User: The target is ribonuclease VapC from a Chthoniobacterales bacterium: MSAILLDTGPLVALLDASDSSHAFVQKQLGDLKGRVVTTAAIVTEAMFLLHDLRSGPDRLVRFLEDLQTEIAEVFDSRSLQVAASLMERYRDTPMDFADATLVMLAERLNCPDILTLDERGFRTFRYGRNRRFRLVLQD
The starting nanobody, numbered sequentially, is: DVQLQESGGGLVQAGGSLRLSCAASGSTSGIVVWGWWRQAPGKEREFVARIRPSGDTLLADSVKGRFTISIDSAENTLALQMNRLKPEDTAVYYCFAFDTDEYWGQGTQVTVSS

Folding the sequences together gives this model.
Amino acid sequence: MSAILLDTGPLVALLDASDSSHAFVQKQLGDLKGRVVTTAAIVTEAMFLLHDLRSGPDRLVRFLEDLQTEIAEVFDSRSLQVAASLMERYRDTPMDFADATLVMLAERLNCPDILTLDERGFRTFRYGRNRRFRLVLQD
Amino acid sequence: DVQLQESGGGLVQAGGSLRLSCAASGSTSGIVVWGWWRQAPGKEREFVARIRPSGDTLLADSVKGRFTISIDSAENTLALQMNRLKPEDTAVYYCFAFDTDEYWGQGTQVTVSS
């Protein structure tokens, strides 16, 4: 079964009904085919962004369970240098640490498919030997 | 608002089959995941199967190869076909839907005798 990487933007948009992308993300999640996978760094970022919503952190945990989202471990002390190098390479885009962990996960899984609201970023980022992401969002 | 109603539970001998149905009503257009969960006495509710509107399915390891989940979008009816039932499958089975809010049915009892 193929995997789909999950970025922070869709999680926040789904949980925050005032987000302008809320309805769009709902539709996109229903259209997915494959297992949803993310990283601990993405969950950390989502927890931070949602902490001000009523029961935001608790709701995020429920959403991850309800979406059957896998959380993968992508870094240790050695691989932190890889993330730092990616962030420097993409300094002008830019790339934050959570983005870097998704690029590392894409390489580990050989997985091009990503659900993200950062189209400019992920159209620019490459994983592995100069491979492009496939954004599952539809125009 | 979504309302879910299960049917099809009952008593069956080990090795037998049952088909559960769940009728959905209300505002279902936003549902991103449909599923089944179950709860045995004294245990936490556990995941059984889910299906997305796309038709993509996922089953728990304990039921792979024995259970099949399906949805009739025209009838807003979710089904769980349960084959080769084991006493360990005895539980209350709950229909589940998710659109950012969770929706749960009342549950239907499945009892598998040895």
Every structure and binding outcome here is a computational prediction, not a measurement.

The first candidate is R52W+D56R. In the binder's CDR2, Arg52 touches target Leu32, Asp56 touches target Lys33, and both hydrogen-bond to the target's Gly34 backbone. What happens?

Reply: The modelled interface deteriorates sharply, and the binder cannot be placed reliably. A bulky indole and a positive charge near target Lys33 could each disturb the fit to this loop, but their effects cannot be separated. The starting nanobody remains the working design.

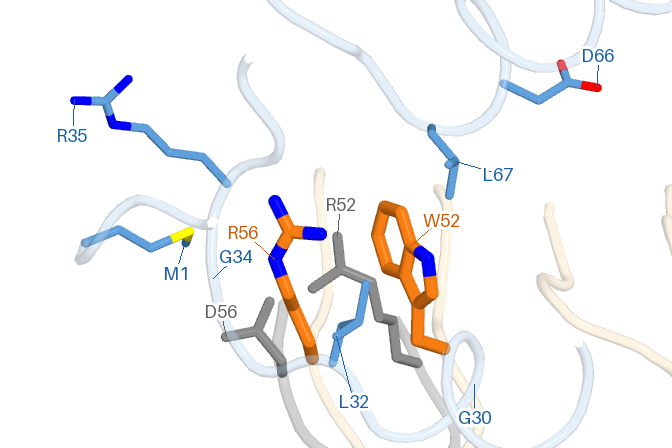
R52W+D56R near target Leu32 and Gly34, with old side chains gray, new ones orange and target residues blue. Dashes in these pictures mark polar contacts in a single prediction; some don't hold up in repeat predictions, and the text doesn't count them.

User: What about L58N+F98L? Leu58 in CDR2 rests on target Gln68, and Phe98 in CDR3 on target Phe63, Asp66 and Leu67.

Reply: Predicted affinity falls, so the pair is dropped. Asn58 only grazes Gln68. Leu98 keeps the ring's partners, but binder Asp99 loses its backbone hydrogen bond to target Gln26. Either smaller side chain may cover the surface less well.

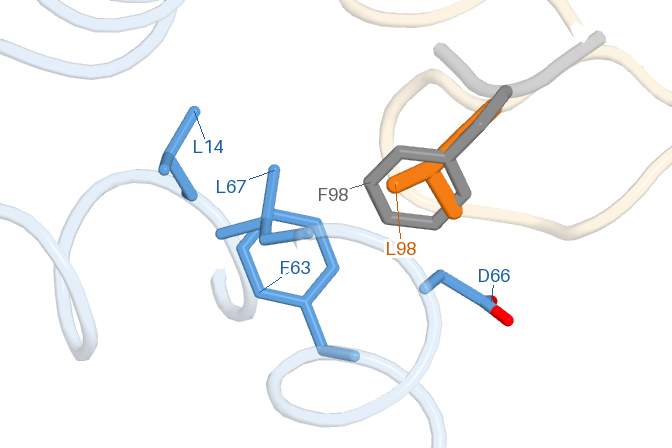
F98L beside target Phe63, Asp66 and Leu67.

User: And F98K alone, replacing that same ring?

Reply: It is strongly disfavored by the calculation, which finds no dependable binding arrangement. Although target Asp66 offers an opposite charge, lysine probably suits the hydrophobic surface of Phe63 and Leu67 poorly.

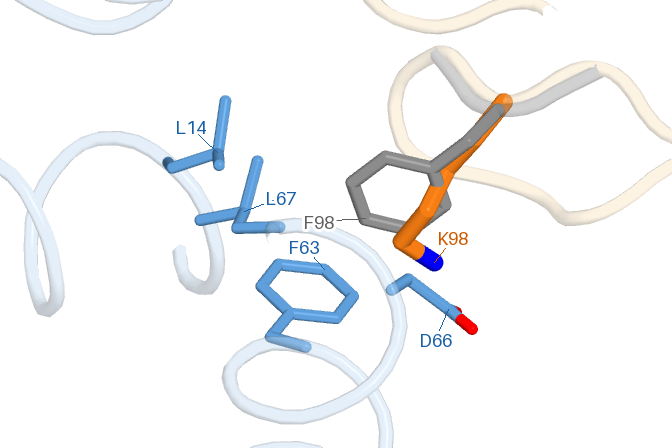
F98K, overlaid on the earlier pose, near target Phe63, Asp66 and Leu67.

User: Val32 in CDR1 lies against target Gln26 and Leu29. What does V32T do?

Reply: Predicted affinity hardly moves, and valine stays. Thr32 keeps both partners and adds target Gly30, while binder Thr100 loses target Leu14. Threonine has nearly valine's shape, which probably explains the tolerance.

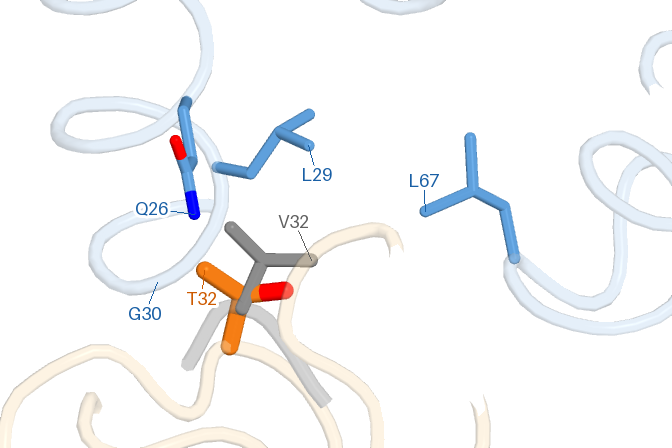
V32T with target Gln26, Leu29 and Gly30.

User: Next is W34M+L58K. Trp34 in CDR1 has no consistent target contact, and Leu58 touches target Gln68.

Reply: The modelled interface improves greatly, and this becomes the working design. Met34 has no lasting contact either, and Lys58 still meets Gln68. The changes appear elsewhere: binder Val32 reaches target Phe63, and framework Trp37 hydrogen-bonds to target Asp66. Binder Phe98 leaves Asp66 and Leu67, the Asp99 bond to target Gln26 disappears, and binder Arg45 approaches the like-charged target Arg62. The nanobody may be settling differently against the helix, but neither substitution can be credited alone.

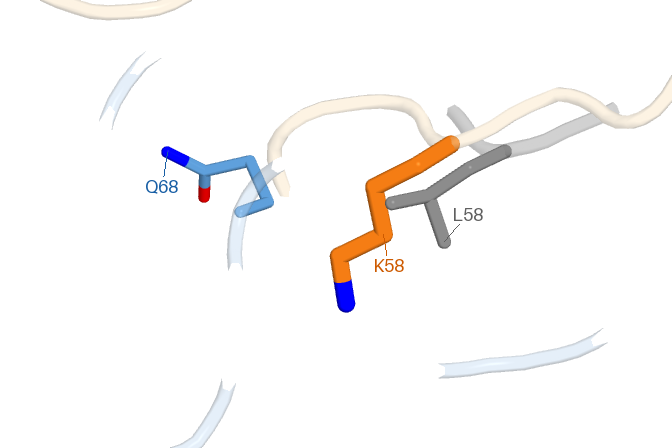
L58K next to target Gln68.

User: Binder Phe98 now sits against target Leu15, Arg62 and Phe63. How does F98I fare?

Reply: It is predicted to be harmful and is not kept. Ile98 touches Phe63 and Asp66 but misses Leu15 and Arg62. Binder Arg52 also loses target Leu67, and binder Asp101 no longer rests on target Arg59. Hydrophobicity alone seems insufficient here, and the ring's reach and flat face probably matter.

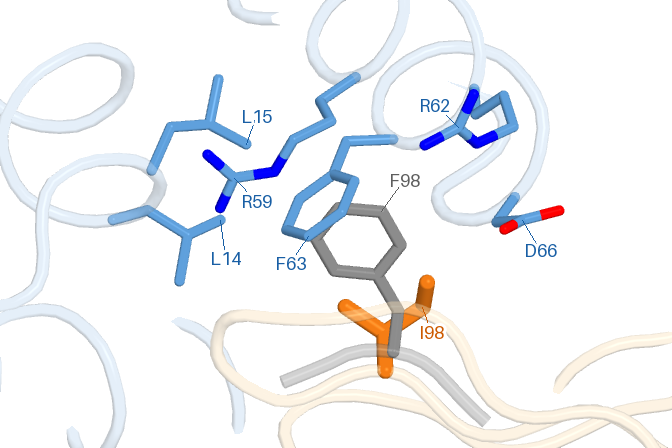
F98I among target Leu15, Arg62, Phe63 and Asp66.

User: Arg50 in CDR2 touches target Leu67 and hydrogen-bonds to its backbone. What about R50I?

Reply: Predicted affinity drops, so arginine stays. Ile50 contacts target Leu67 and Gln68, but its side chain cannot donate a hydrogen bond. Nonpolar contact apparently does not replace arginine's interaction with the helix end.

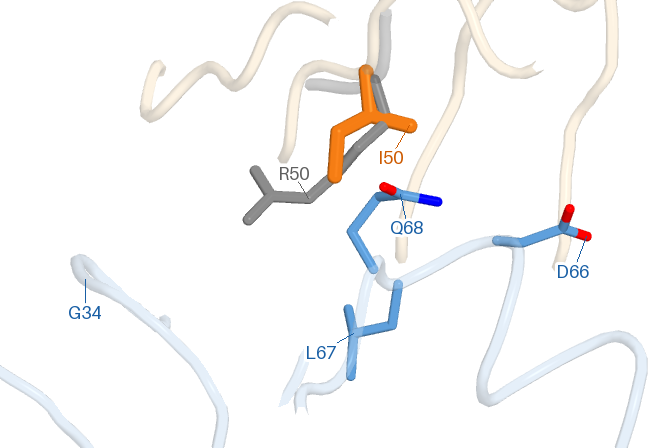
R50I beside target Leu67 and Gln68.

User: Pro53 in CDR2 rests on target Gly30. What comes of P53F?

Reply: It is predicted to be harmless but brings no gain, and proline is retained. Phe53 only brushes Gly30, while binder Arg52 picks up that residue and binder Asp56 gains contact with target Gly34. The ring probably finds little surface to cover.

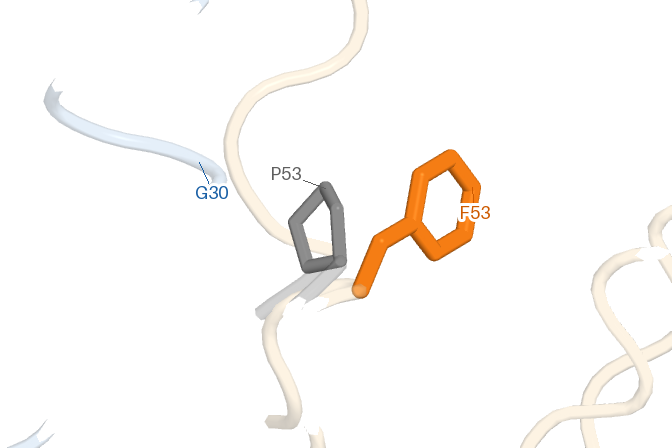
P53F near target Gly30.

User: How about V32Y? The binder's valine now contacts target Gln26, Leu29 and Phe63.

Reply: The calculation disfavors it heavily and gives no trustworthy placement. Since threonine was tolerated earlier, size is a likelier problem than the hydroxyl. Tyrosine may not fit between these target helices.

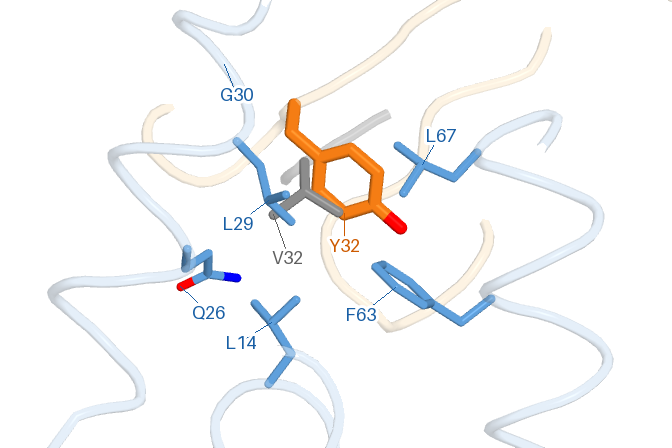
V32Y amid target Gln26, Leu29 and Phe63.

User: Its neighbor Val33 touches target Asp66 and Leu67. What does V33Y give?

Reply: A large fall in predicted affinity rules it out. Tyr33 touches Asp66 and hydrogen-bonds to its backbone, but loses Leu67. Binder Phe98 and Glu102 gain contact with Asp66, yet binder Val32 loses target Gln26 and Phe63, and Trp37 slips off target Glu65. The larger ring seems to displace its neighbors.

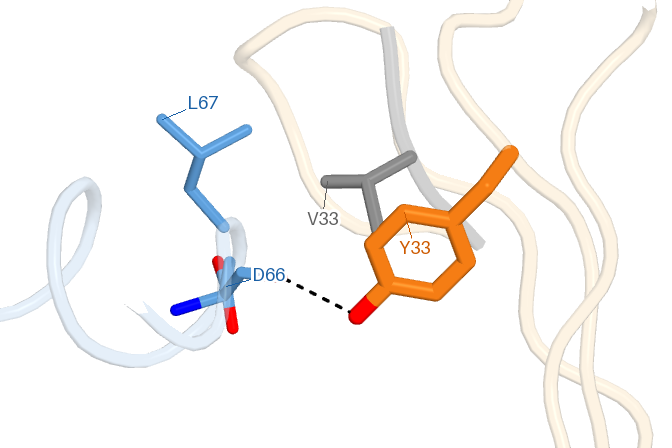
V33Y against target Asp66 and Leu67.

User: Asp99 in CDR3 makes only faint contact with target Leu14 and Gln26. What about D99R?

Reply: This is predicted to be helpful and joins W34M+L58K in the working design. Arg99 touches the same residues just as faintly, and binder Arg52 loses a hydrogen bond to the target's Leu32 backbone, so the contacts do not explain the gain. A better charge balance in the acidic CDR3 is one possibility.

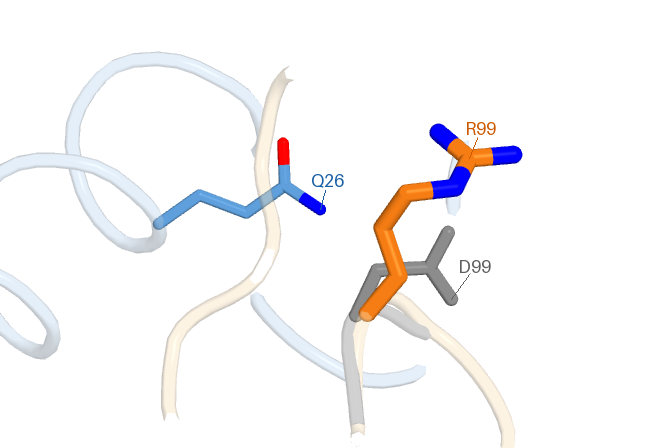
D99R near target Gln26.

User: Phe96 in CDR3 lies against target Asp66. How does F96H do?

Reply: The modelled interface deteriorates badly, so phenylalanine stays. His96 keeps the contact and hydrogen-bonds to Asp66, but binder Trp37 loses its own bond to that residue. The new bond may come at the expense of a better one, while a smaller, polar ring may fill the space less well.

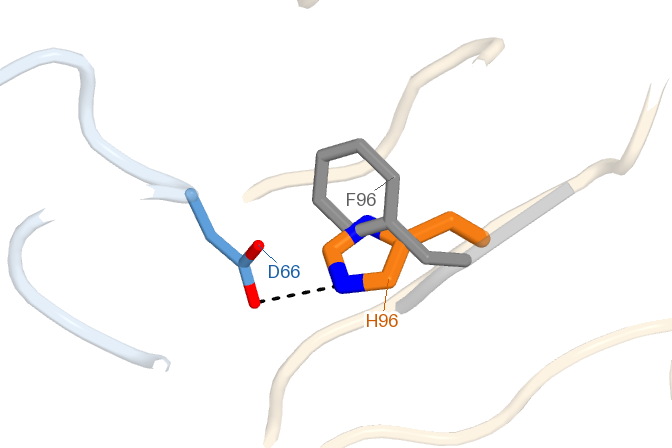
F96H beside target Asp66.

User: Binder Arg52 touches target Leu32 and Leu67 and hydrogen-bonds to the Gly34 backbone. What happens with R52K?

Reply: Predicted affinity is essentially unchanged, and arginine is kept. Lys52 bonds instead to the backbones of target Leu29 and Leu32 and touches Gly30 and Leu67, while binder Ser54 adds a bond to the Gly30 backbone. This stretch seems to offer alternative carbonyls to a long, positive donor.

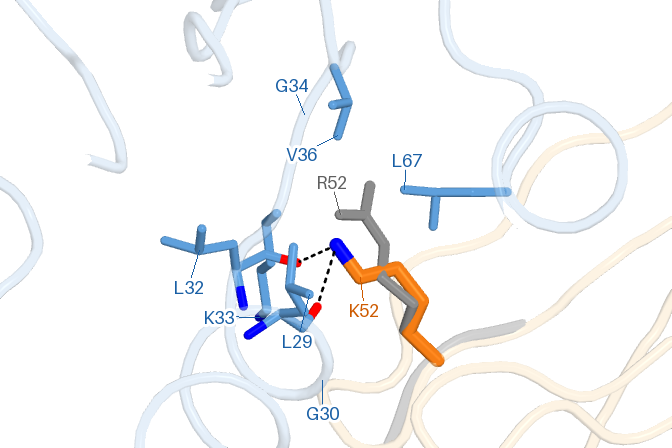
R52K with target Leu29, Leu32, Gly34 and Leu67.

User: Next is T100L+E102K in CDR3. Thr100 touches target His22 and hydrogen-bonds through its backbone to target Arg59. Glu102 forms a salt bridge with target Arg62 and lies near the like-charged Asp66.

Reply: The pair is predicted to be very harmful, leaving no credible model of the complex. Lys102 would turn attraction to Arg62 into repulsion, and Leu100 might crowd His22. Either could be responsible, and neither is kept.

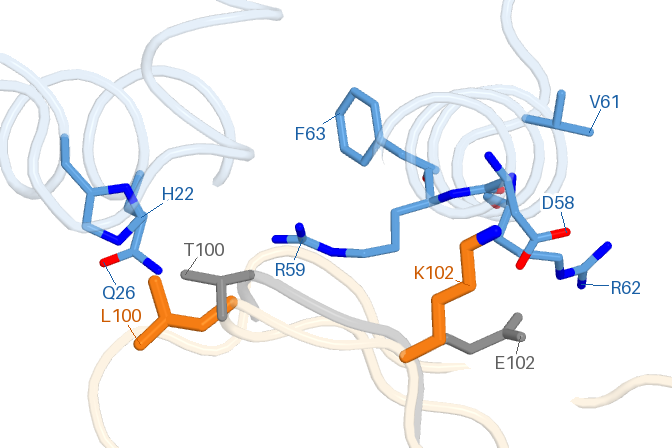
T100L+E102K, overlaid on the earlier pose, near target His22, Arg59 and Arg62.

User: What about F96Y+F98L? Binder Phe96 contacts target Asp66, and Phe98 contacts target Leu15, Arg62 and Phe63.

Reply: Predicted affinity falls steeply, and both phenylalanines stay. Tyr96 adds a hydrogen bond to the Asp66 backbone, while Leu98 exchanges Leu15 and Arg62 for Asp66 and Leu67. Binder Val32 loses target Phe63, and Val33 loses Asp66 and Leu67. Backbone bonds gained by binder Arg52 and Arg99 apparently do not offset the disturbed packing. The result fits the other replacements of Phe98, though tyrosine may share responsibility.

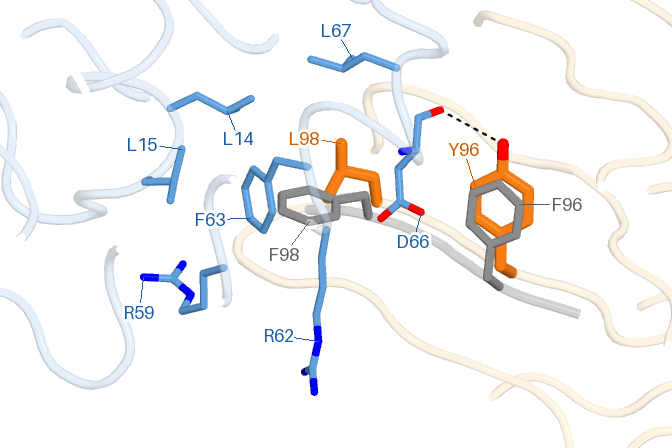
F96Y+F98L with target Leu15, Arg62, Phe63 and Asp66.

User: And V32Q+R50I? Binder Val32 meets target Gln26, Leu29 and Phe63, and Arg50 bonds to the target's Leu67 backbone.

Reply: These are strongly disfavored, with the binder's position left uncertain, and are dropped. R50I alone was a milder setback before D99R was added. That suggests glutamine adds to the damage, perhaps being too long and polar for valine's niche.

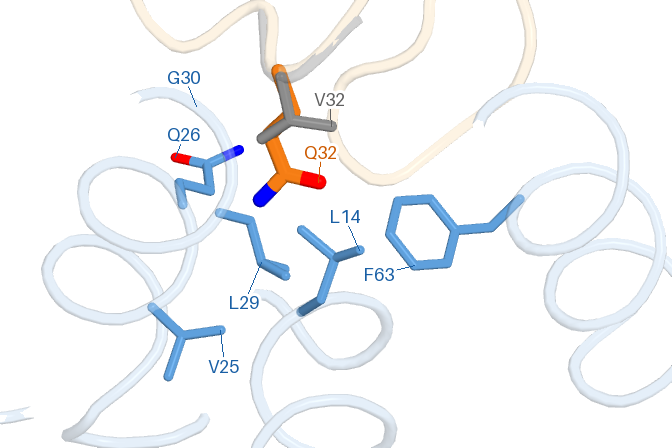
V32Q, overlaid on the earlier pose, near target Gln26, Leu29 and Phe63.

User: What does R50K do to that same contact with target Leu67?

Reply: The modelled interface deteriorates severely, and no reliable arrangement emerges, so Arg50 stays. Positive charge is evidently insufficient, and the reach and hydrogen-bonding geometry of arginine's guanidinium group probably matter. Why lysine costs more than isoleucine did is unclear.

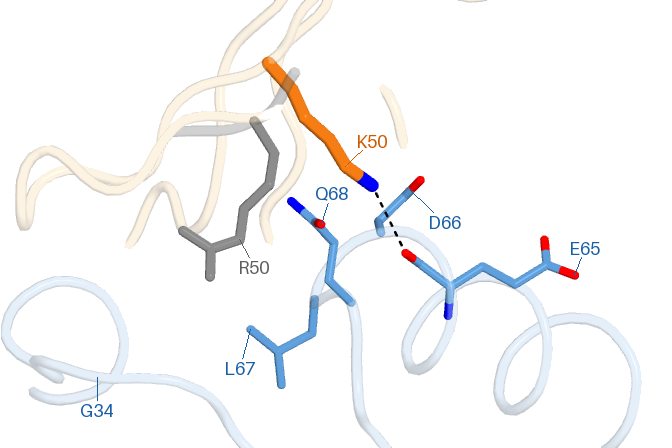
R50K near target Asp66, Leu67 and Gln68.

User: Binder Asp56 touches target Lys33 and hydrogen-bonds to the Gly34 backbone. How does D56E fare?

Reply: The calculation is indifferent, and aspartate stays. Glu56 keeps Lys33 but loses the Gly34 bond, while binder Arg52 regains its bond to the target's Leu32 backbone. The retained negative charge and this exchange may explain the even result.

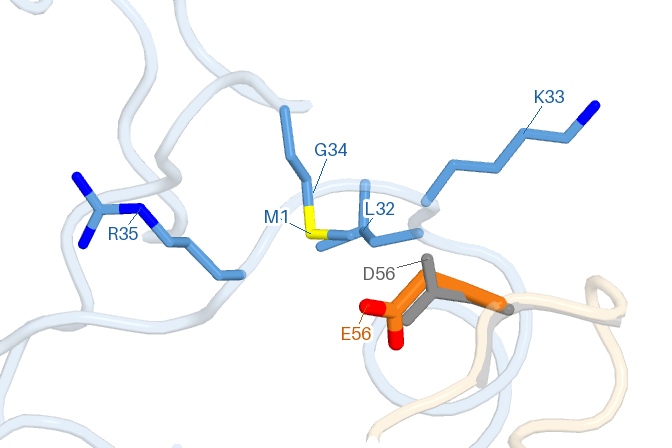
D56E beside target Lys33 and Gly34.

User: Which design is best overall?

Reply: The one carrying W34M+L58K+D99R, whose interface is confidently modelled and whose predicted affinity is far above the starting nanobody's: DVQLQESGGGLVQAGGSLRLSCAASGSTSGIVVMGWWRQAPGKEREFVARIRPSGDTKLADSVKGRFTISIDSAENTLALQMNRLKPEDTAVYYCFAFRTDEYWGQGTQVTVSS

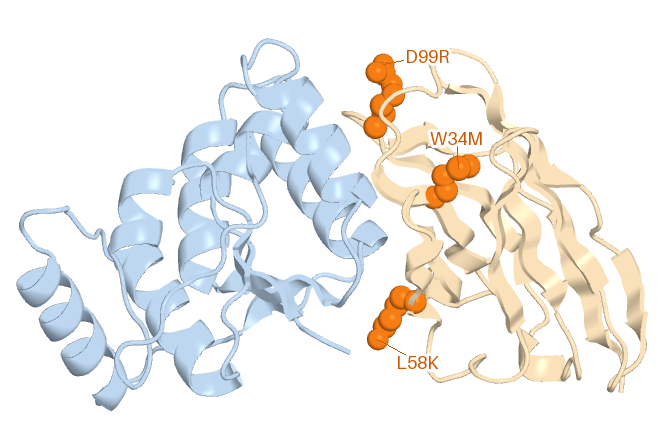
The final complex, with the target pale blue, the binder pale orange and side chains that differ from the start as orange spheres.

User: What does this target want from a binder?

Reply: The predictions favor close, largely nonpolar packing against the target helices bearing Leu29, Phe63 and Leu67. That means a small branched side chain at binder position 32, valine at 33, and phenylalanine at 96 and 98, with framework Trp37 hydrogen-bonding to target Asp66.

Around that center, they favor arginine specifically at binder position 50 for the target's Leu67 backbone, arginine or lysine at 52, and either acidic residue at 56 near target Lys33. Binder Ser54 also bonds to the target backbone there, while Asp101 forms salt bridges with target Arg54 and Arg59, and Glu102 with Arg62, though none of these binder residues is varied alone. Met34 with Lys58 is favored as a pair, and Arg99 on its own, all without new direct contacts, while position 53 has room for a ring.

The predictions argue against tyrosine at 32 or 33, giving up the ring at 98, and replacing Arg50. Charge reversals at 56 and 102 are suspect, though seen only in pairs. A new hydrogen bond, as with Tyr33 or His96, is not favored when neighboring contacts are lost in exchange.